# Redesigning a minibinder against a Streptomyces WXG100 protein

The target was a WXG100 family type VII secretion target from Streptomyces.

Target sequence: MSHTFEELVAKQRAADEAHTRVEQLRETYGPPAQERWTGTQSGTYETALRAWRDLARDLQTALSEYASEAGRPRPEIETEVERAARSGPADGGAPGTDGA

Starting binder sequence: MSEEQRKIYLIVKLPKDFYNALEALKKLFRAAEKAGKLDNEEADKAIQSLFDAYDKALAKIKQ

This is the structural model for those sequences.
């Protein structure tokens, strides 16, 4: 197989972290309609946005390849990967509560 | 459209619309799977088309 399930979970976490970074930058810099973003702030934001977009596309491509090789429905794989990404290493509690 | 409006669209609206559209496609494909009507290849193409549309929108705004 071209990908492992754990590789997909790592890609999901990376994409989620990158998206959080984009949102944090918008929050920190303030609404662009009300705040004048500097050239440096705009450049930093655009870099973060590109990183998120690239990671999101990489994840979707890997999910497609994994699902094709496994002969399984893509949404089933994606749901499992998303739930595993949310559970994290510290999740030892009741199944279904943290995994939902 | 003013330069300021284009900047707000590029920074806020377009990325949020793209994220929301991607999440909406995922929900649609899950519903199709539960109905026994999912085609993985069609789902893959729809997702790639969404990324392509996002890239095209970015390029058009930066002109």
């Amino acid at each position: 197989m071209s990908h492992t399930f754990e590789e997909l979970v790592a890609k999901q976490r990376a994409a989620d972290e990158a998206h959080t970074r984009v949102e944090q930058l918008r929050e920190t810099y303030g609404p662009p309609a009300q705040e004048r973003w500097t050239g440096t702030q705009s450049g930093t934001y655009e870099t973060a946005l590109r990183a998120w977009r690239d990671l999101a596309r990489d994840l979707q491509t890997a999910l497609s390849e994994y699902a094709s090789e496994a002969g399984r429905p893509r949404p089933e794989i994606e749901t499992e990967v998303e739930r595993a990404a949310r559970s994290g290493p510290a999740d030892g509690g009741a199944p279904g509560t943290d995994g939902a | 459209m003013s330069e300021e409006q284009r900047k707000i669209y590029l920074i806020v609206k377009l990325p949020k619309d793209f994220y929301n559209a991607l999440e909406a496609l995922k929900k649609l494909f899950r519903a199709a799977e539960k109905a026994g009507k999912l085609d993985n290849e069609e789902a893959d193409k729809a997702i790639q088309s969404l990324f392509d549309a996002y890239d095209k929108a970015l390029a058009k705004i930066k002109q």

All structures and effects on binding were computed, not measured.

1. Phe51Gln with Asp52Gln lowered computed binding relative to the starting design, the first template. On binder helix 2, Phe51 had covered target Ala56, Arg57 and Gln60, whereas glutamine reached only Arg57. Gln52 lost the aspartate's salt bridge to that arginine. Either loss could have mattered, and neither change was kept.

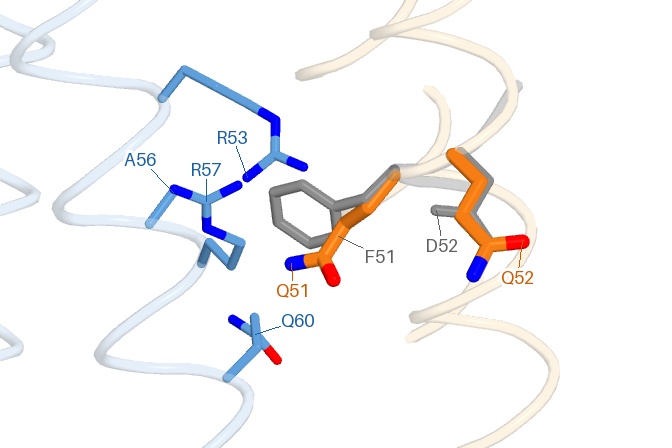
Phe51Gln and Asp52Gln near target Ala56, Arg57 and Gln60, with old side chains gray, new ones orange and target residues blue. In every panel, a dashed line is a polar contact in that particular model; only those that persist from model to model count as bonds in the text.

2. Leu10His and Phe51Ser were predicted to weaken binding greatly, and the variant could not be placed reliably. Binder Leu10 had only grazed target Leu49, so removal of the well-packed Phe51 ring seemed the likelier cause, although the changes were not separated.

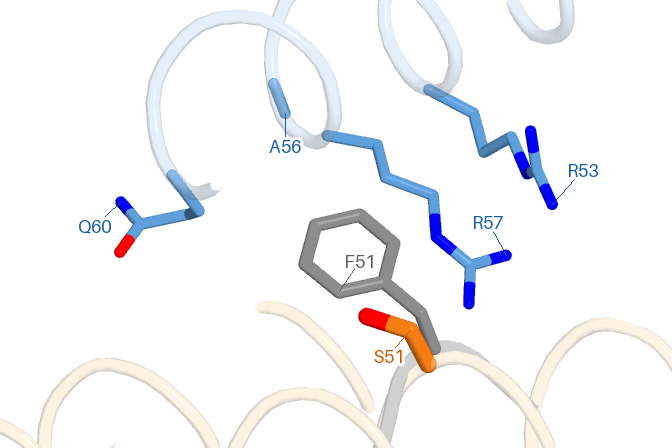
Phe51Ser overlaid on the template's pose, near target Ala56, Arg57 and Gln60.

3. With Phe18Tyr and Ala43Arg, computed binding fell sharply, leaving no dependable model of the complex. Binder Phe18 had rested against target Trp52, and Ala43 had lain just within reach of target Arg74. A hydroxyl may have disturbed the aromatic contact, or the two arginines may have repelled each other.

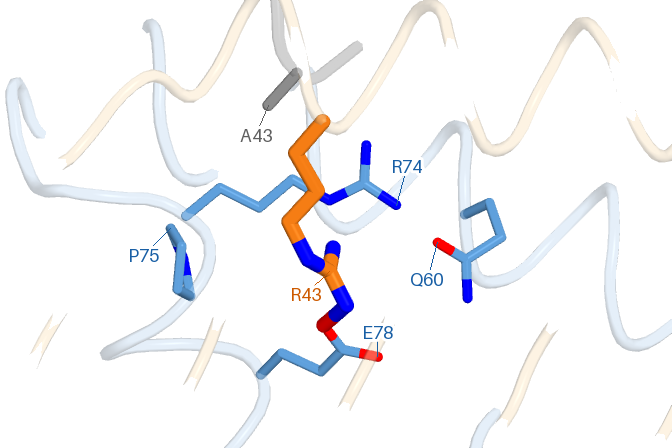
Ala43Arg near target Gln60, Arg74, Pro75 and Glu78.

4. The variant carrying Ile8Met and Asp44Gln was predicted to bind more tightly and became the template. On binder helix 1, Ile8 had touched target Pro32 and Ala33; the longer, flexible methionine reached Pro32, Trp37, Ser42 and Tyr45. On helix 2, Gln44 stayed against target Ser64 and replaced a salt bridge to Arg74 with a hydrogen bond. Broader packing was a plausible benefit, but the gain belonged to the pair.

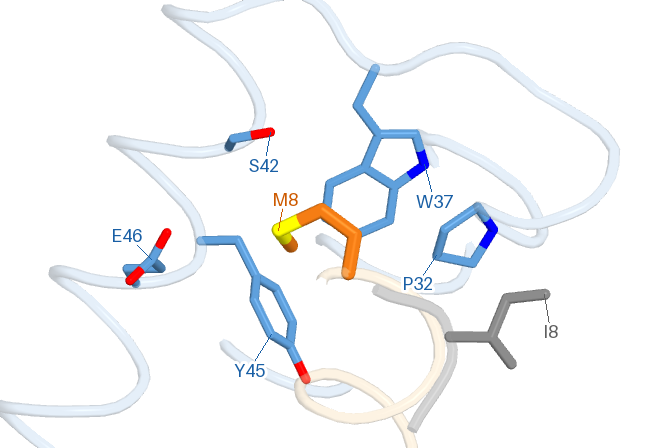
Ile8Met near target Pro32, Trp37, Ser42 and Tyr45, with the old binder overlaid on the new pose.

5. Lys26His together with Glu33Ile was expected to hurt badly, and the binder's position became uncertain. Its Lys26 had formed salt bridges with target Glu78 and Glu82, which a shorter, mostly neutral histidine would struggle to maintain. Replacing Glu33 may also have disturbed packing against target Pro73 and Pro75.

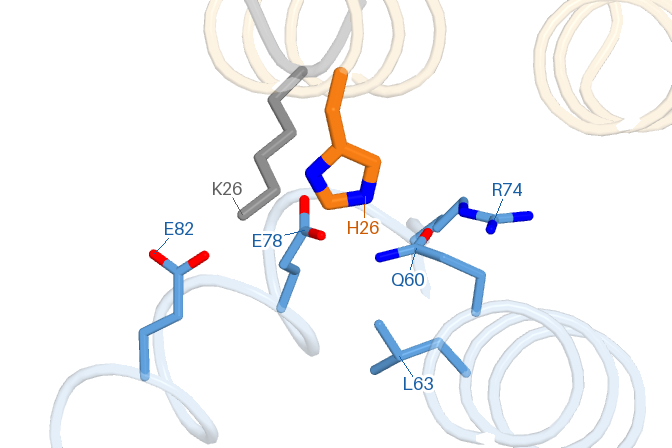
Lys26His overlaid on the template's pose, near target Glu78 and Glu82.

6. Tyr19Trp and Tyr54Phe left computed binding about level and were not kept. Binder Trp19 still met target His19 but lost Trp52, while Phe54 added target Leu49 and Trp52 to the existing Arg53 contact. Gains and losses may have cancelled.

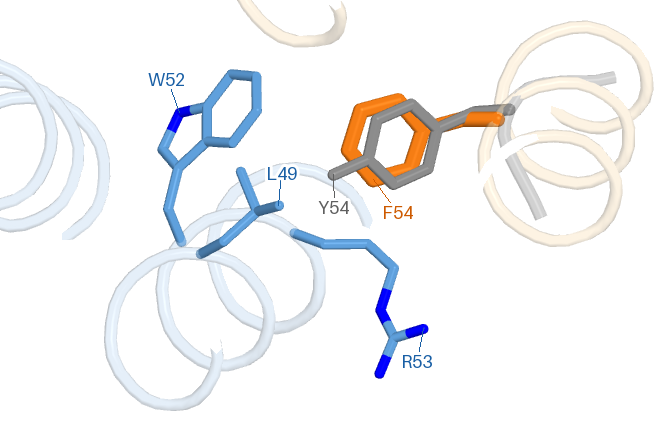
Tyr54Phe beside target Leu49, Trp52 and Arg53.

7. Combining Gln5Tyr with Met8Val sent computed binding steeply down and yielded no trustworthy complex. Binder Gln5 had hydrogen-bonded to the backbone of target Pro32. Bulky tyrosine may have broken that bond, and valine was perhaps too short to fill the methionine's place beside target Trp37, Ser42 and Tyr45.

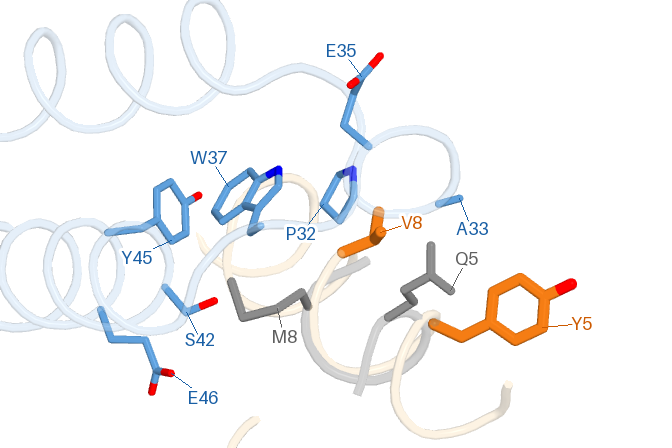
Gln5Tyr and Met8Val overlaid on the template's pose, near target Pro32, Trp37 and Tyr45.

8. The Leu22Phe and Lys26Glu variant was predicted to bind far more weakly, with no reliable placement. The charge reversal would have confronted target Glu78 and Glu82 with another acid, a likely source of repulsion. Binder Leu22 had only brushed target Gln60, and the larger ring's effect remained unclear.

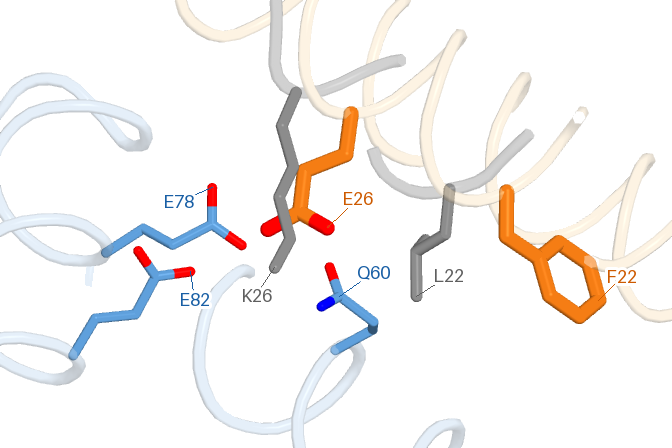
Leu22Phe and Lys26Glu overlaid on the template's pose, near target Gln60, Glu78 and Glu82.

9. Val12Ile and Asn40Asp caused a large drop in computed binding. Binder Ile12 retained target Arg26 and Trp37 but lost Pro32 and Tyr45. Asp40 gave up the hydrogen bonds to target Ser64, though it bonded to the Arg74 backbone. Unlike asparagine, aspartate has no side-chain hydrogen-bond donor, which may have compounded a poorer fit at position 12.

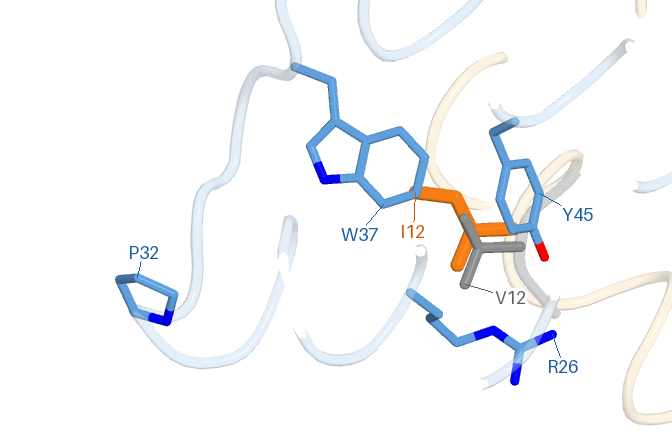
Val12Ile among target Arg26, Pro32, Trp37 and Tyr45.

10. Met8Gln with Tyr19Arg was expected to hurt binding. Binder Gln8 held target Pro32 and Trp37 but lost Ser42 and Tyr45. Arg19 preserved the contacts with target His19 and Trp52 and added a hydrogen bond to His19. This pointed tentatively to the loss of nonpolar packing at position 8.

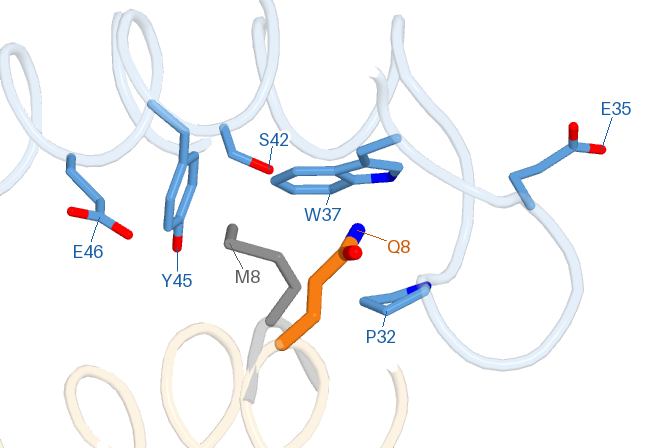
Met8Gln near target Pro32, Trp37, Ser42 and Tyr45.

11. With Pro15Asp and Asp55Gln, computed binding went up, and both changes entered the template. Binder Asp15 kept the proline's contact with target Leu49 while gaining a salt bridge to Arg26 and a hydrogen bond to Tyr45. Removing proline may also have steadied helix 1. Gln55 exchanged a salt bridge to target Arg53 for a hydrogen bond and packing.

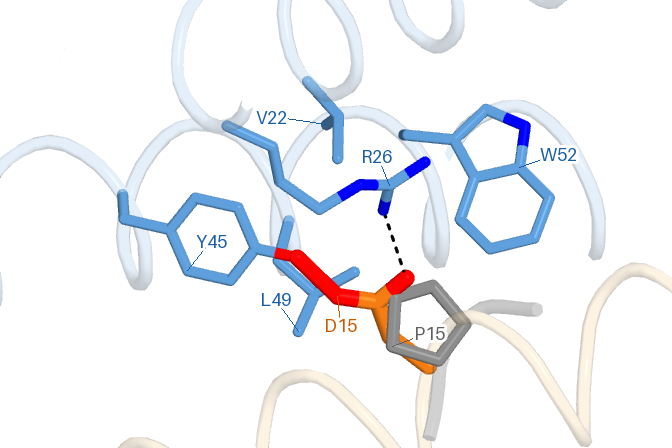
Pro15Asp near target Arg26, Tyr45 and Leu49.

12. Gln48Asp and Gln55Asp made little difference to predicted binding, so the template stood. Either residue at binder position 48 merely skimmed target Arg57, while Asp55 formed salt bridges with Arg53 and Arg57. Tolerance of this reversal suggested, without proving, that Asp15 had driven the preceding gain.

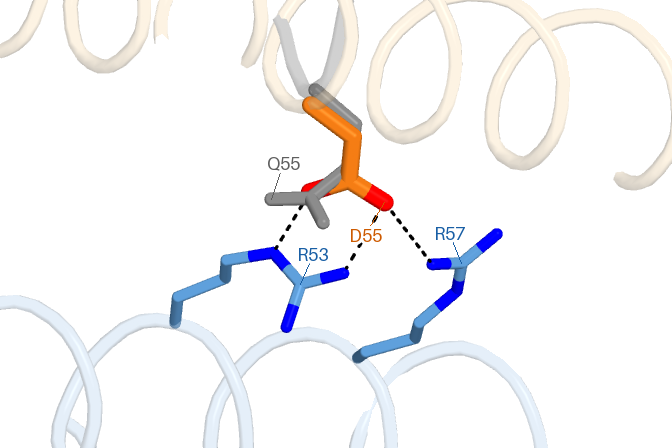
Gln55Asp beside target Arg53 and Arg57.

13. Lys26Arg plus Glu33Gln was predicted to be roughly neutral and was not adopted. The binder's new arginine maintained the salt bridges to target Glu78 and Glu82, consistent with a need for positive charge. Gln33 still lay against target Pro73 and Pro75, and removing a negative charge near Glu76 brought no evident benefit.

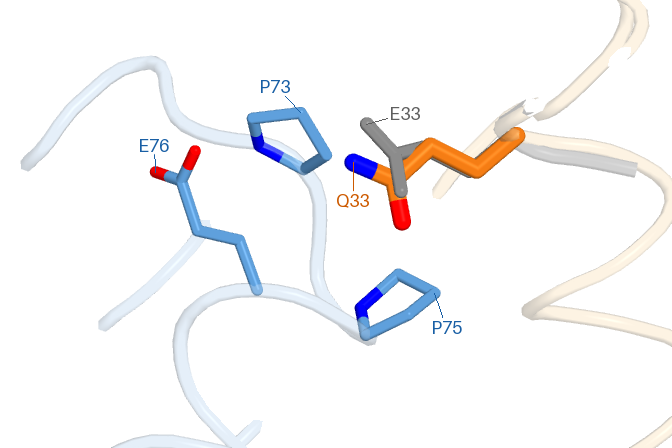
Glu33Gln near target Pro73, Pro75 and Glu76.

14. After Tyr9Asp and Glu33Gln, computed binding held steady, and the template was retained. Binder Asp9 touched target Ala33 as tyrosine had, and Gln33 again met Pro73 and Pro75. Position 9 apparently did not require an aromatic ring.

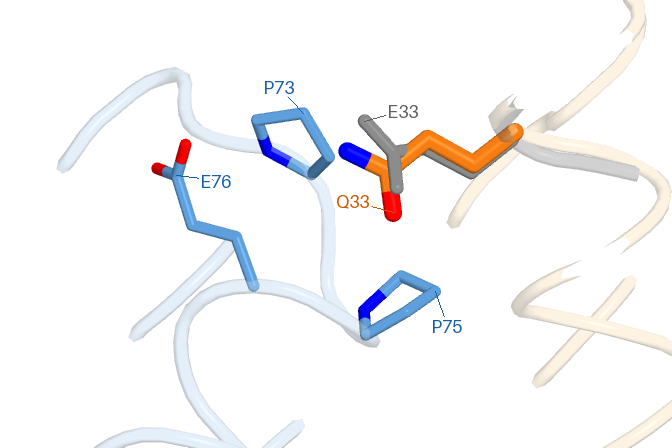
Glu33Gln beside target Pro73, Pro75 and Glu76.

15. The variant with Gln5Ile and Val12Met was predicted to bind more weakly. Binder Ile5 touched target Pro32 and Ala33, but its side chain could not hydrogen-bond to their backbone as glutamine had. Met12 gained target Arg26 and, like Ile12 earlier, lost Tyr45. Either change could have been responsible.

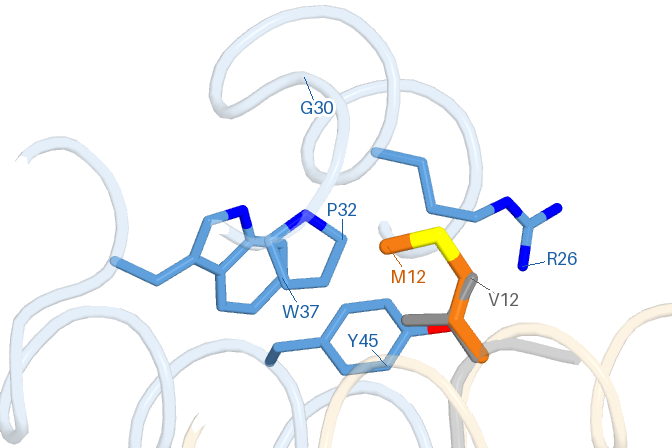
Val12Met among target Arg26, Pro32, Trp37 and Tyr45.

16. Lys26Leu and Phe51Leu reduced computed binding severely. Binder Leu26 still touched target Glu78 but could form no salt bridges. Leu51 reached only target Arg57, where the ring had also covered Arg53 and Ala56. Hydrophobicity alone seemed a poor substitute for charge and shape.

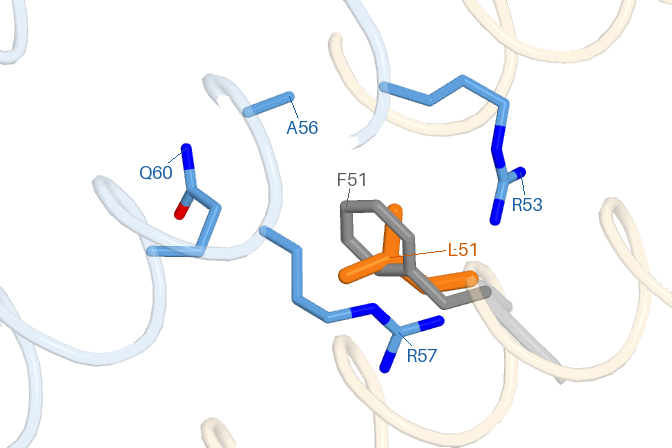
Phe51Leu near target Arg53, Ala56 and Arg57.

17. Asp15Leu with Phe51Trp was expected to hurt greatly, and no credible binding arrangement emerged. Leucine could not reproduce the aspartate's polar bonds to target Arg26 and Tyr45, while tryptophan may have been too large for the surface around target Ala56.

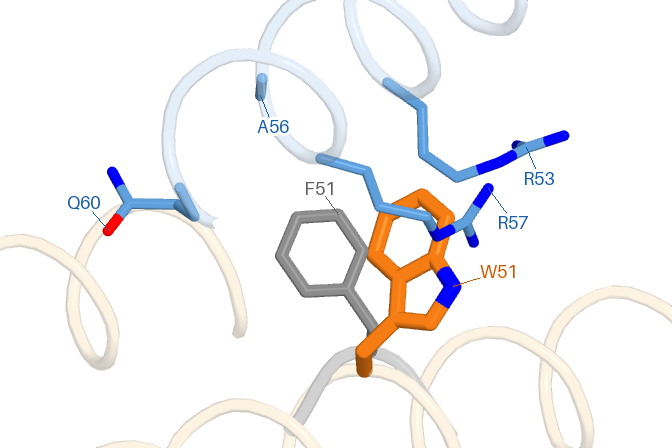
Phe51Trp overlaid on the template's pose, near target Arg53, Ala56 and Arg57.

18. Met8Ile and Gln55Asp left predicted binding essentially unchanged and were not kept. Binder Ile8 retained target Trp37 and Ser42 but lost Tyr45, while Asp55 again paired with Arg53 and Arg57. This cautioned against crediting methionine alone for the gain in variant 4.

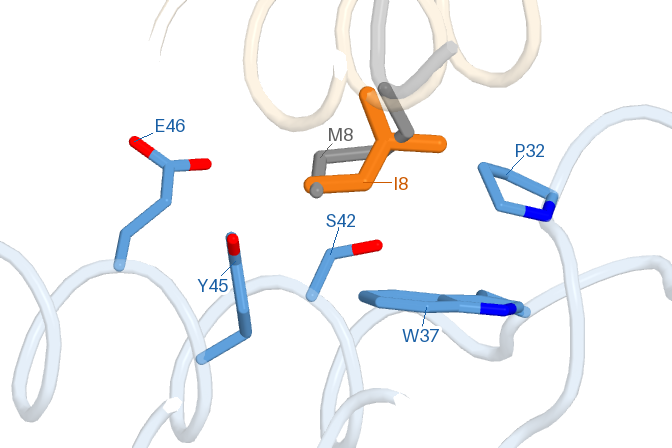
Met8Ile near target Trp37, Ser42 and Tyr45.

The best design was variant 11, carrying Ile8Met, Pro15Asp, Asp44Gln and Asp55Gln. It had a confidently modelled interface and was predicted to bind far more tightly than the starting design.

Final sequence: MSEEQRKMYLIVKLDKDFYNALEALKKLFRAAEKAGKLDNEEAQKAIQSLFDAYQKALAKIKQ

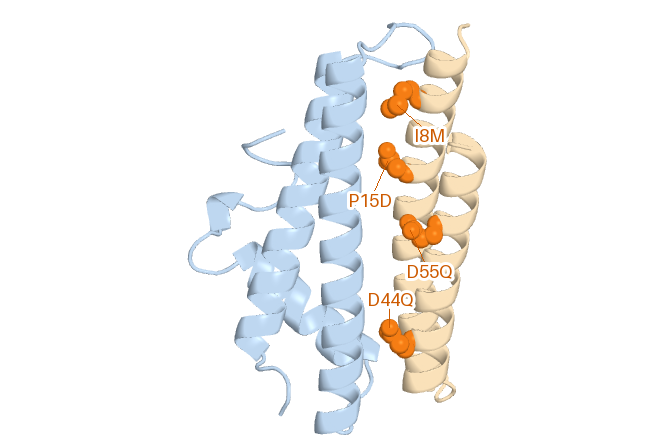
The final complex, with the target pale blue, the binder pale orange and side chains that differ from the start as orange spheres.

Because changes came in pairs, the preferences of single positions remained inferences. On binder helix 1, the predictions favored a hydrogen-bonding glutamine at 5, with methionine or isoleucine at 8 and a compact valine at 12 against the target surface around Trp37. They also favored aspartate at 15 for target Arg26 and Tyr45, aromatic residues at 18 and 19 near target Trp52 and His19, and lysine or arginine at 26 for target Glu78 and Glu82.

On binder helix 2, they favored the amides Asn40 and Gln44 near target Arg74, and phenylalanine at 51 across target Arg53, Ala56 and Arg57. Binder positions 9, 33, 48, 54 and 55 tolerated the alternatives in the neutral variants. The predictions argued against removing the positive charge at 26, replacing Phe51, enlarging Val12, putting a short or polar residue at 8, or making positions 5 and 15 nonpolar.